Minibinder changes against an archaeal HotDog ACOT-type domain

The binder covered a patch of β-strands on the target, an archaeal HotDog ACOT-type domain-containing protein, along with neighbouring loops and parts of two helices. The patch mixed exposed hydrophobic side chains with polar and charged groups. The 63-residue minibinder met it with two helices and adjoining loops.

Target sequence: MEPYSKEPVTLIEHIFPGDTNDHDTLFGGKLLSIMDKAGGISCSKFAHREFVTISIDTLKFISPARQGDLLEVTGKVVYTSTHTACSKVTALAVNKATWEKKKICEGYFFFVAIDSMMRPIPIPQFVVENDEEQIEWDKAKQIRTHMLNHKTD

Starting binder: RSSSFFDFEALKEALELSRARGISQEVFAEALREFLLDDFSEEEAEREIEVFKRFWKVLSKEQ

A model of the two together, with the target as the first chain:
């Protein structure tokens, strides 16, 4: 079964004063929640299924976002297995005065599809069609493999 | 420091997000089992599920 769409999903949000004060941390808070949403929606657009977030890996906080910026978050499915999809999620801060964009965070989010009875269900598989897709597919696969072998090392 | 799937911080973030969306421990555990079975035996996957159940209990007390 072929996927319904490989198109990325982009969410745009304001960064309000209550979102950024002394609580802007690496792993908790508004940014991660928005990234998870973009990733999950990209998986739903790809497979027309509901998804549960299982893992967030290779999360890199590159630079801070400032109050007043727009947050532009894009999720794109890059890898699948039988029940699992990986979305590469990238967050940009957009300066409203200049419209310059700066990457602030990026990570690989792994999701499992569920049906209306909350049971895992198979999804359409990602078919690699070019070198760029192969590179990202291999990277997501390597990330998954590393996760599963981390404990033995 | 590591952020692998079985790294406490990586697992904690996924659990927090799922709990915030109303996903029960049971649903998360079933999904995690299927995620693991691609590469683990059933015995290995069940061991990881037991570890997950302990982490879920701890996170529930923190809230």
């Amino acid at each position: 079964m072929e996927p319904y769409s490989k198109e990325p999903v982009t969410l745009i949000e304001h960064i309000f004063p209550g979102d950024t004060n002394d609580h802007d941390t690496l792993f908790g808070g508004k940014l991660l929640s928005i990234m998870d949403k973009a990733g999950g929606i990209s998986c739903s657009k790809f497979a027309h299924r509901e998804f549960v977030t299982i893992s967030i890996d290779t999360l890199k906080f590159i630079s801070p976002a400032r109050q007043g910026d727009l947050l532009e978050v894009t999720g794109k499915v890059v890898y699948t297995s039988t029940h699992t999809a990986c979305s590469k999620v990238t967050a940009l801060a957009v300066n409203k005065a200049t419209w310059e964009k700066k990457k602030i965070c990026e990570g690989y989010f792994f999701f499992v599809a569920i049906d209306s009875m909350m049971r895992p269900i198979p999804i359409p598989q990602f078919v690699v069609e070019n070198d760029e897709e192969q590179i990202e597919w291999d990277k997501a696969k390597q990330i998954r493999t590393h996760m599963l072998n981390h404990k033995t090392d | 420091r590591s952020s692998s799937f079985f790294d406490f911080e990586a697992l904690k973030e996924a659990l927090e997000l799922s709990r915030a969306r109303g996903i029960s421990q049971e649903v998360f555990a079933e999904a995690l089992r299927e995620f693991l079975l691609d590469d683990f035996s059933e015995e290995e996957a069940e061991r990881e599920i037991e570890v997950f159940k302990r982490f879920w209990k701890v996170l529930s007390k923190e809230q």

All structures and effects described here came from computational prediction, and none was measured. Changes always refer to binder residues, and each mutant was built on the running best, initially the starting binder.

Mutant 1. In p.Ala14Ile/p.Arg21Tyr/p.Glu34His, the old Ala14 had rested on target Thr53 and Ile54, Arg21 had formed a salt bridge with target Asp36, and Glu34 had hydrogen-bonded to target His83. The variant seemed, in the model, to bind less strongly than the running best. Tyr21 offered only a hydrogen bond, His34 made none, and Ile14 lay against target residues 54–56 in a shifted pose. Added bulk may have displaced the first helix.

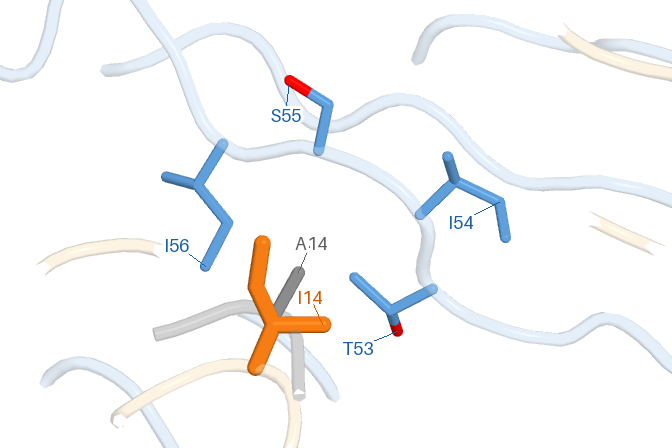
Close-up of p.Ala14Ile by target Thr53 to Ile56, with the old side chain gray, the new one orange and target residues blue. Throughout, dashed lines are the polar contacts of just the one model drawn; the description keeps to bonds found in a majority of the models.

Mutant 2. Before p.Phe5Tyr/p.Leu17Phe/p.Ala31Arg, Phe5 had grazed target Met147, Leu17 had lain on target Ser33 and Asp36, and Ala31 had sat against target Val52, Ile54 and Val112. The predicted outcome was a large loss of binding. No reliable pose emerged. A long, charged arginine among hydrophobic side chains was a plausible cause, though it was not tested alone.

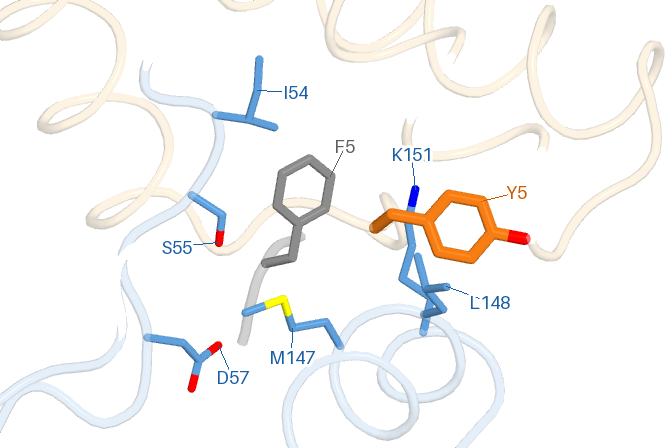
The p.Phe5Tyr change, with the variant laid onto the earlier pose, near target Met147, Leu148 and Lys151.

Mutant 3. The changes p.Glu9Asp/p.Asp39Ala/p.Phe40Tyr replaced Glu9, which had no steady contact, Asp39, which paired with target Arg144, and Phe40, which touched target Leu148. Scored against the target, the variant showed no real change in predicted affinity. Ala39 gave up the salt bridge, while Tyr40 added a hydrogen bond to the target Leu148 backbone. The two may have cancelled out, and the changes were not kept.

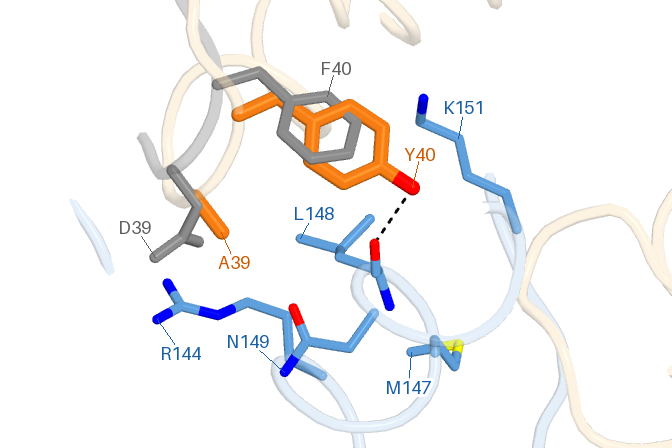
The p.Phe40Tyr and p.Asp39Ala changes beside target Arg144 and Leu148.

Mutant 4. The single change p.Ala14Gly removed the methyl group that faced target Thr53 and Ile54. It was likely an improvement, by the prediction, and became the running best. Gly14 only brushed target residues 53–55, and binder Ala31 lost contact with target Ile54. Glycine usually destabilizes a helix, but here it may have let the helix settle closer to the strand.

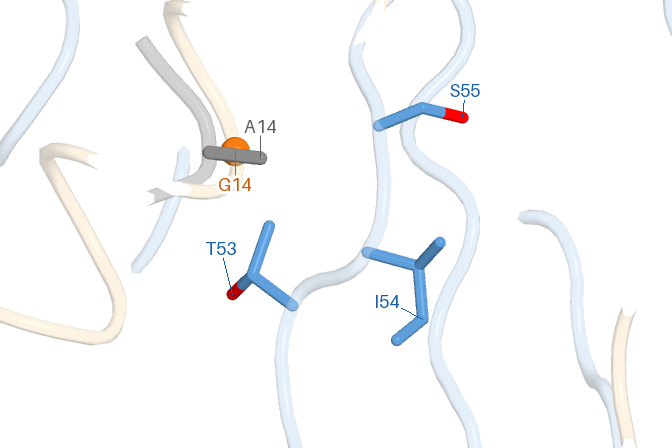
The p.Ala14Gly change opposite target Thr53, Ile54 and Ser55.

Mutant 5. The changes p.Arg21Gln/p.Asp38Glu/p.Asp39Ser involved Asp38, hydrogen-bonded to target Ser81, and the salt bridges from Arg21 to target Asp36 and from Asp39 to target Arg144. Weaker binding than the running best was expected. Glu38 reached further, adding bonds to target Thr84, Arg144 and the His83 backbone. However, Gln21 made just a hydrogen bond and Ser39 hardly any contact, so losing two ion pairs may have outweighed those additions.

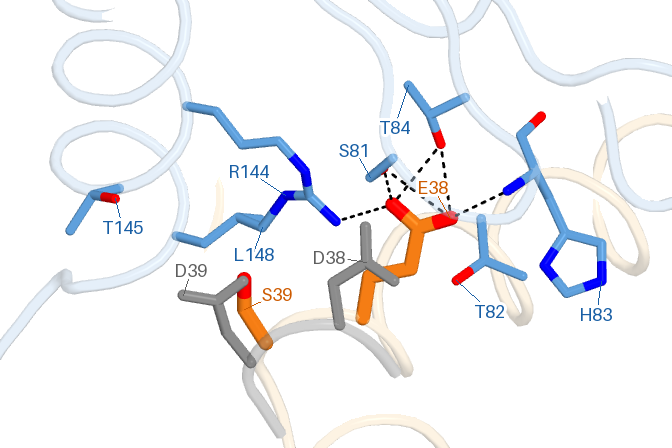
The p.Asp38Glu and p.Asp39Ser changes near target Ser81, Thr84 and Arg144.

Mutant 6. With p.Glu30Lys, the charge was reversed on a side chain lying against target Pro120. This variant appeared in the model to bind about as strongly as the running best, which stayed in place. Lys30 touched the same proline, suggesting that the contact relied on the side chain's carbon atoms more than its charge.

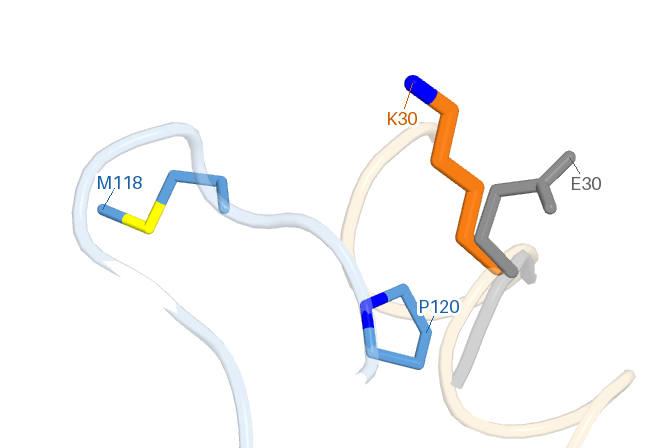
The p.Glu30Lys change beside target Met118 and Pro120.

Mutant 7. Before p.Phe5Leu/p.Glu13Gln/p.Ser18Glu, Phe5 had skimmed target Leu148 and His150, Glu13 had skimmed target Leu32 and Ile56, and Ser18 had hydrogen-bonded to the target Thr53 backbone. The computed result was a steep loss of binding. Leu5 moved to target Lys151, and Gln13 leaned more firmly on its neighbours. Glu18 kept the backbone bond but brought a negative charge near target Asp36, and binder Ile23 lost target Val52. Repulsion and crowding at position 18 were plausible contributors.

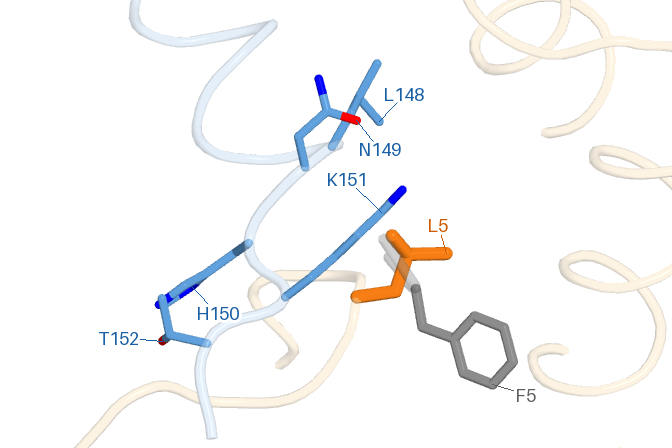
The p.Phe5Leu change by target Leu148, His150 and Lys151.

Mutant 8. The lone change p.Phe35Glu replaced a ring nestled among target Ile54, Thr84, Phe110, Val112, Arg144, Met147 and Leu148. Its predicted affinity for the target fell sharply. The model could not place the binder with confidence. Glutamate presumably left this largely hydrophobic pocket unfilled and put a charge where it was costly to bury.

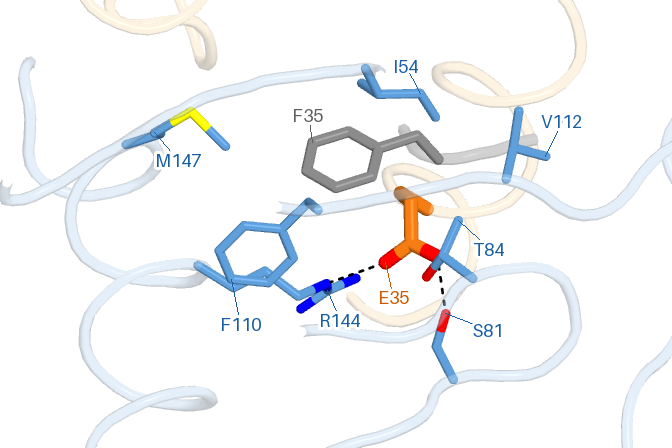
The p.Phe35Glu change among target Ile54, Thr84, Phe110 and Val112.

Mutant 9. In p.Glu30Asp/p.Leu36Phe/p.Asp38Asn, the old Glu30 had touched target Pro120, Leu36 had grazed target Arg144 and Leu148, and Asp38 had bonded to target Ser81. The combination was a likely setback in predicted binding. Asp30 and Asn38 retained those partners, and Phe36 settled on target Leu148. The contacts did not explain the loss, although removing a negative charge near target Arg144 may have mattered.

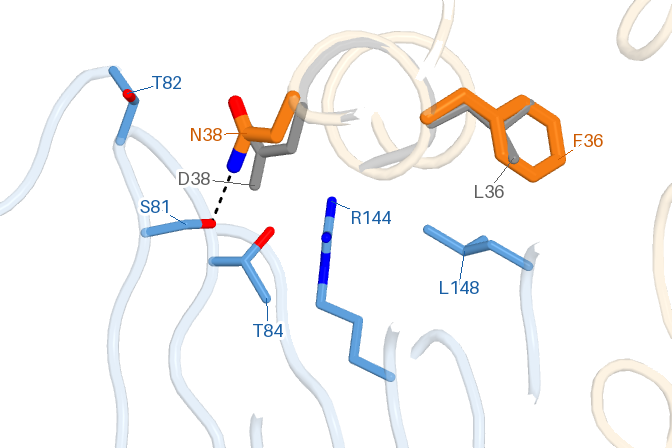
The p.Asp38Asn and p.Leu36Phe changes near target Ser81, Arg144 and Leu148.

Mutant 10. The changes p.Asp7Asn/p.Glu13Tyr/p.Asp39Gln removed three acids: Asp7 against target His150, Glu13 loosely beside target Leu32 and Ile56, and Asp39 paired with target Arg144. The variant was expected to show weaker binding than the running best. Asn7 touched target Met147 and Tyr13 extended to target Leu59, but Gln39 kept only target Leu148. The missing salt bridge may have counted, though mutant 3 had tolerated its loss.

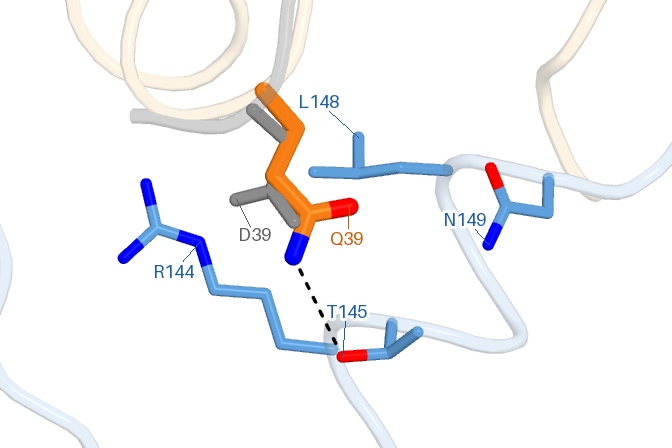
The p.Asp39Gln change beside target Arg144 and Leu148.

Mutant 11. Before p.Leu11Arg/p.Ile23Met/p.Phe35Tyr, Leu11 had lightly touched target Ile54 and Ser55, Ile23 had covered target Val52, and Phe35 had filled its pocket. It seemed from the prediction that the variant bound far less strongly than the running best. No dependable pose was found. A charge near target Ile54 and a hydroxyl in the pocket could each have been unfavourable.

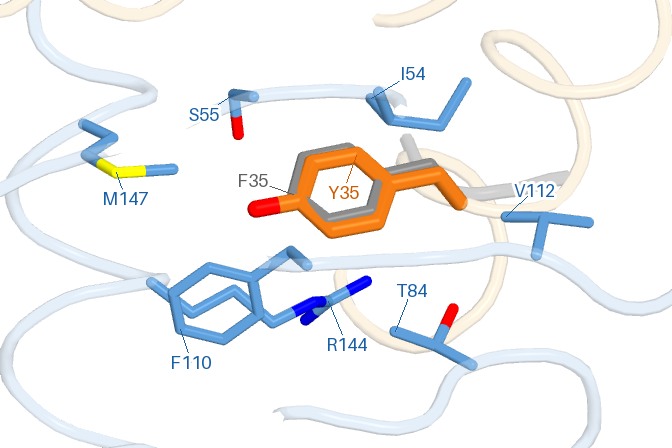
The p.Phe35Tyr change among target Ile54, Thr84, Phe110 and Val112.

Mutant 12. In p.Leu32Phe/p.Glu34Ala/p.Asp38Glu, the old Leu32 had scarcely reached target Ile54, Glu34 had bonded to target His83, and Asp38 to target Ser81. The predicted outcome was a gain in binding, and all three changes were carried forward. Phe32 packed against target Ile54, while Ala34 still touched target His83 and Pro120. Glu38 hydrogen-bonded to target Ser81, Thr84 and the Thr82 and His83 backbone, and paired with target Arg144. Its reach may have paid off because, unlike in mutant 5, binder Arg21 and Asp39 remained, but the better packing could also have helped.

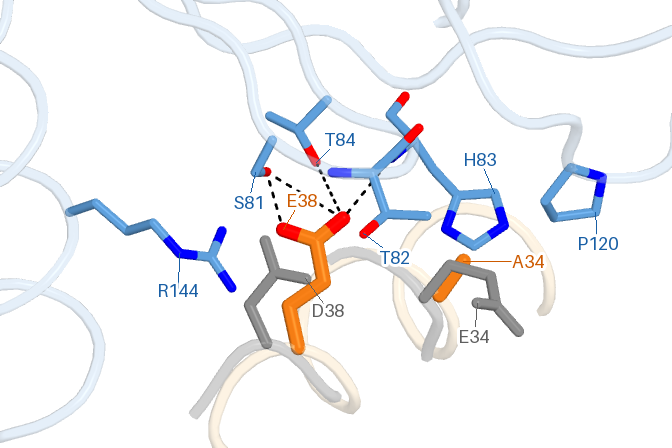
The p.Asp38Glu and p.Glu34Ala changes by target Ser81 to Thr84, Pro120 and Arg144.

Mutant 13. The changes p.Ser2Gln/p.Ser3His/p.Gly14Met replaced two serines with little or no target contact and the glycine facing target residues 53–55. Against the target, the variant had a much lower computed affinity. Gln2 and His3 merely grazed target Asp153. Met14 pressed on target residues 53–56, while binder Phe6 lost target Met147 and Leu148. As with isoleucine earlier, bulk at position 14 may have pushed the helix away.

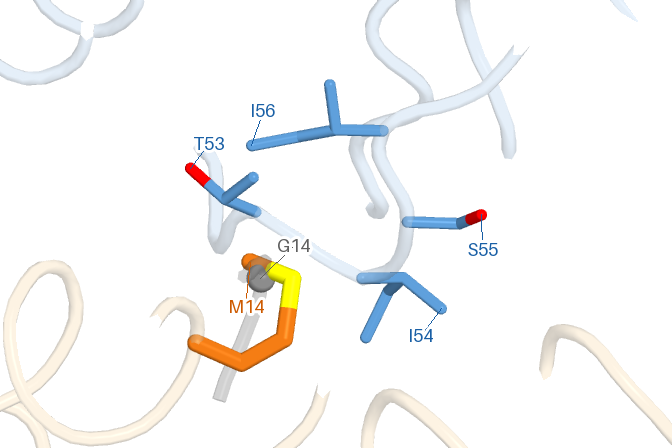
The p.Gly14Met change against target Thr53 to Ile56.

Mutant 14. Before p.Phe6His/p.Asp7Leu/p.Phe35Tyr, Phe6 had lain on target Ser55, Met147 and Leu148, Asp7 had sat near target Asp57 with a backbone bond to target Met147, and Phe35 had occupied the pocket. The set was predicted to be a setback. His6 touched target His150 instead, and Leu7 lost the backbone bond. Tyr35 retained the pocket contacts, so tyrosine alone probably did not explain the missing pose in mutant 11. The loosened N-terminal loop may have been the cost here.

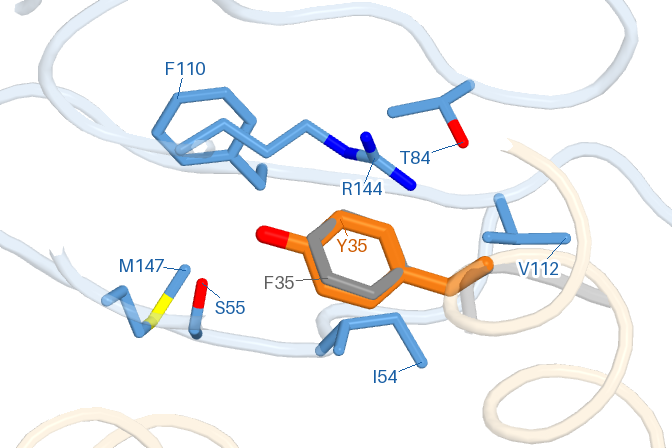
The p.Phe35Tyr change with target Ile54, Phe110, Val112 and Met147.

Mutant 15. The changes p.Asp7Asn/p.Ile23Val/p.Phe35Trp altered the residue backbone-bonded to target Met147, the one covering target Val52, and the pocket ring. Much weaker binding than the running best was expected. Asn7 and Val23 made only faint contacts. Trp35 reached target Met147 and Leu148 but lost target Phe110, suggesting that the larger ring sat poorly in the pocket.

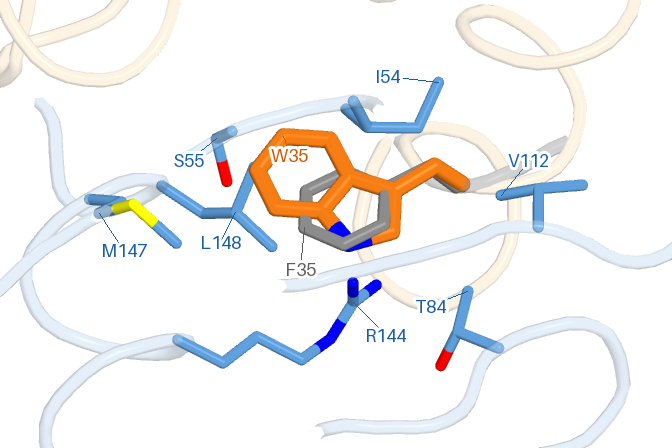
The p.Phe35Trp change among target Ile54, Val112, Met147 and Leu148.

Mutant 16. In p.Phe6Trp/p.Ala10Val/p.Arg21Tyr, the old Phe6 had spanned target Ser55, Met147 and Leu148, Ala10 had made a backbone bond to target Ile56, and Arg21 had paired with target Asp36. The modelled variant seemed to bind far less strongly than the running best. Trp6 kept only target Met147, Val10 lost the backbone bond, and Tyr21 traded the salt bridge for a hydrogen bond. Larger side chains may have held the binder off the strand.

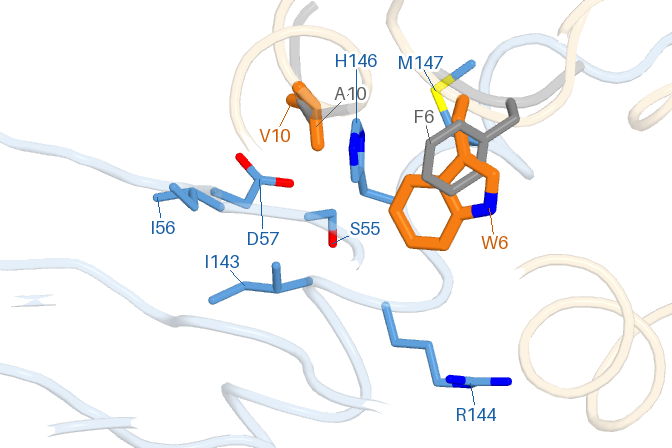
The p.Phe6Trp and p.Ala10Val changes near target Ser55, Ile56 and Met147.

Mutant 17. Before p.Ile23Gln/p.Val27Ile/p.Ala34Leu, Ile23 had rested on target Val52, Val27 on target Met118, and Ala34 on target His83 and Pro120. The computed outcome was a large loss of binding. Gln23 and Ile27 kept their partners, but Leu34 left target His83 for Val112 and Ile114. Binder Ala10 and Ser18 both lost their bonds to the target backbone. Leucine may have levered the binder aside, and polar glutamine was probably a poor match for target Val52.

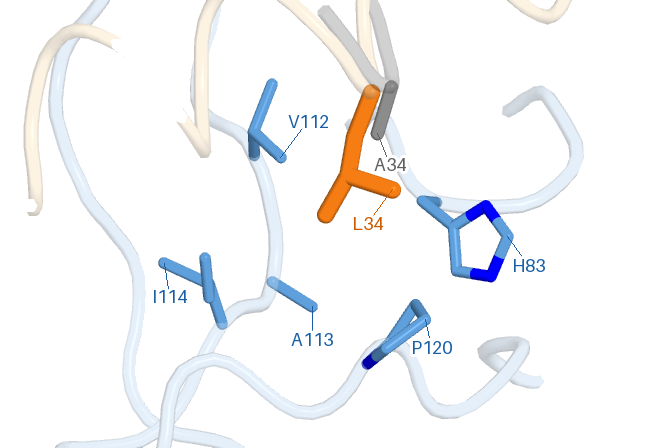
The p.Ala34Leu change by target His83, Val112, Ile114 and Pro120.

Mutant 18. The changes p.Glu13Lys/p.Leu15Ile/p.Leu17Met replaced Glu13 on target Leu32 and Ile56, Leu15 just touching target Ile54, and Leu17 on target Ser33, Asp36 and Ile56. Scored against the target, the variant gained predicted affinity and became the running best. Lys13 lay along target Ile56 and Leu59, Met17 spanned target Leu32, Asp36 and Thr53, and Ile15 remained marginal. Flexible methionine may have fitted better, and lysine may have suited a surface carrying target Asp36 and Asp57.

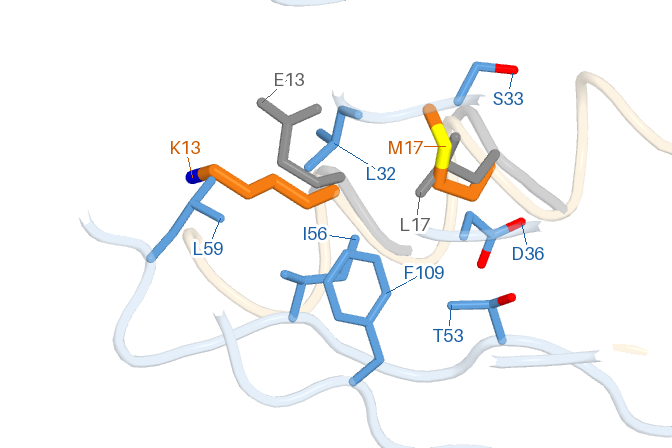
The p.Leu17Met and p.Glu13Lys changes near target Leu32, Asp36, Thr53, Ile56 and Leu59.

Mutant 18 was the best design overall, with a confidently modelled interface and far better predicted binding than the starting binder. It carried p.Glu13Lys/p.Ala14Gly/p.Leu15Ile/p.Leu17Met/p.Leu32Phe/p.Glu34Ala/p.Asp38Glu.

Final binder: RSSSFFDFEALKKGIEMSRARGISQEVFAEAFRAFLLEDFSEEEAEREIEVFKRFWKVLSKEQ

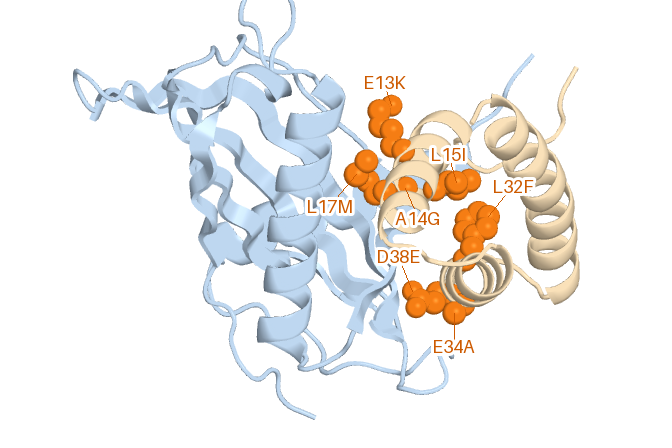
The final complex, with the target pale blue, the binder pale orange and side chains that differ from the start as orange spheres.

The predictions favoured a hydrophobic centre, with binder Phe35 in the pocket formed by target Ile54, Thr84, Phe110 and Val112. Binder Phe28 and Phe32 covered target Ile54, Ile23 covered target Val52, and Phe6 and Phe40 met target Leu148. They also favoured glycine at binder position 14 and, on evidence from combined changes only, small residues at 10, 18, 31 and 34.

Around that centre, the favoured designs placed Arg21 against target Asp36, Glu38 at the target's 81–84 segment, and both Glu38 and Asp39 by target Arg144. Lys13 and Met17 supplied long, flexible side chains, and position 30 accepted either charge. The clearest thing to avoid was glutamate in the Phe35 pocket. Other ring types there, bulk at position 14, arginine facing the hydrophobic patch and an acid at position 18 all appeared only in mutants predicted to bind less well.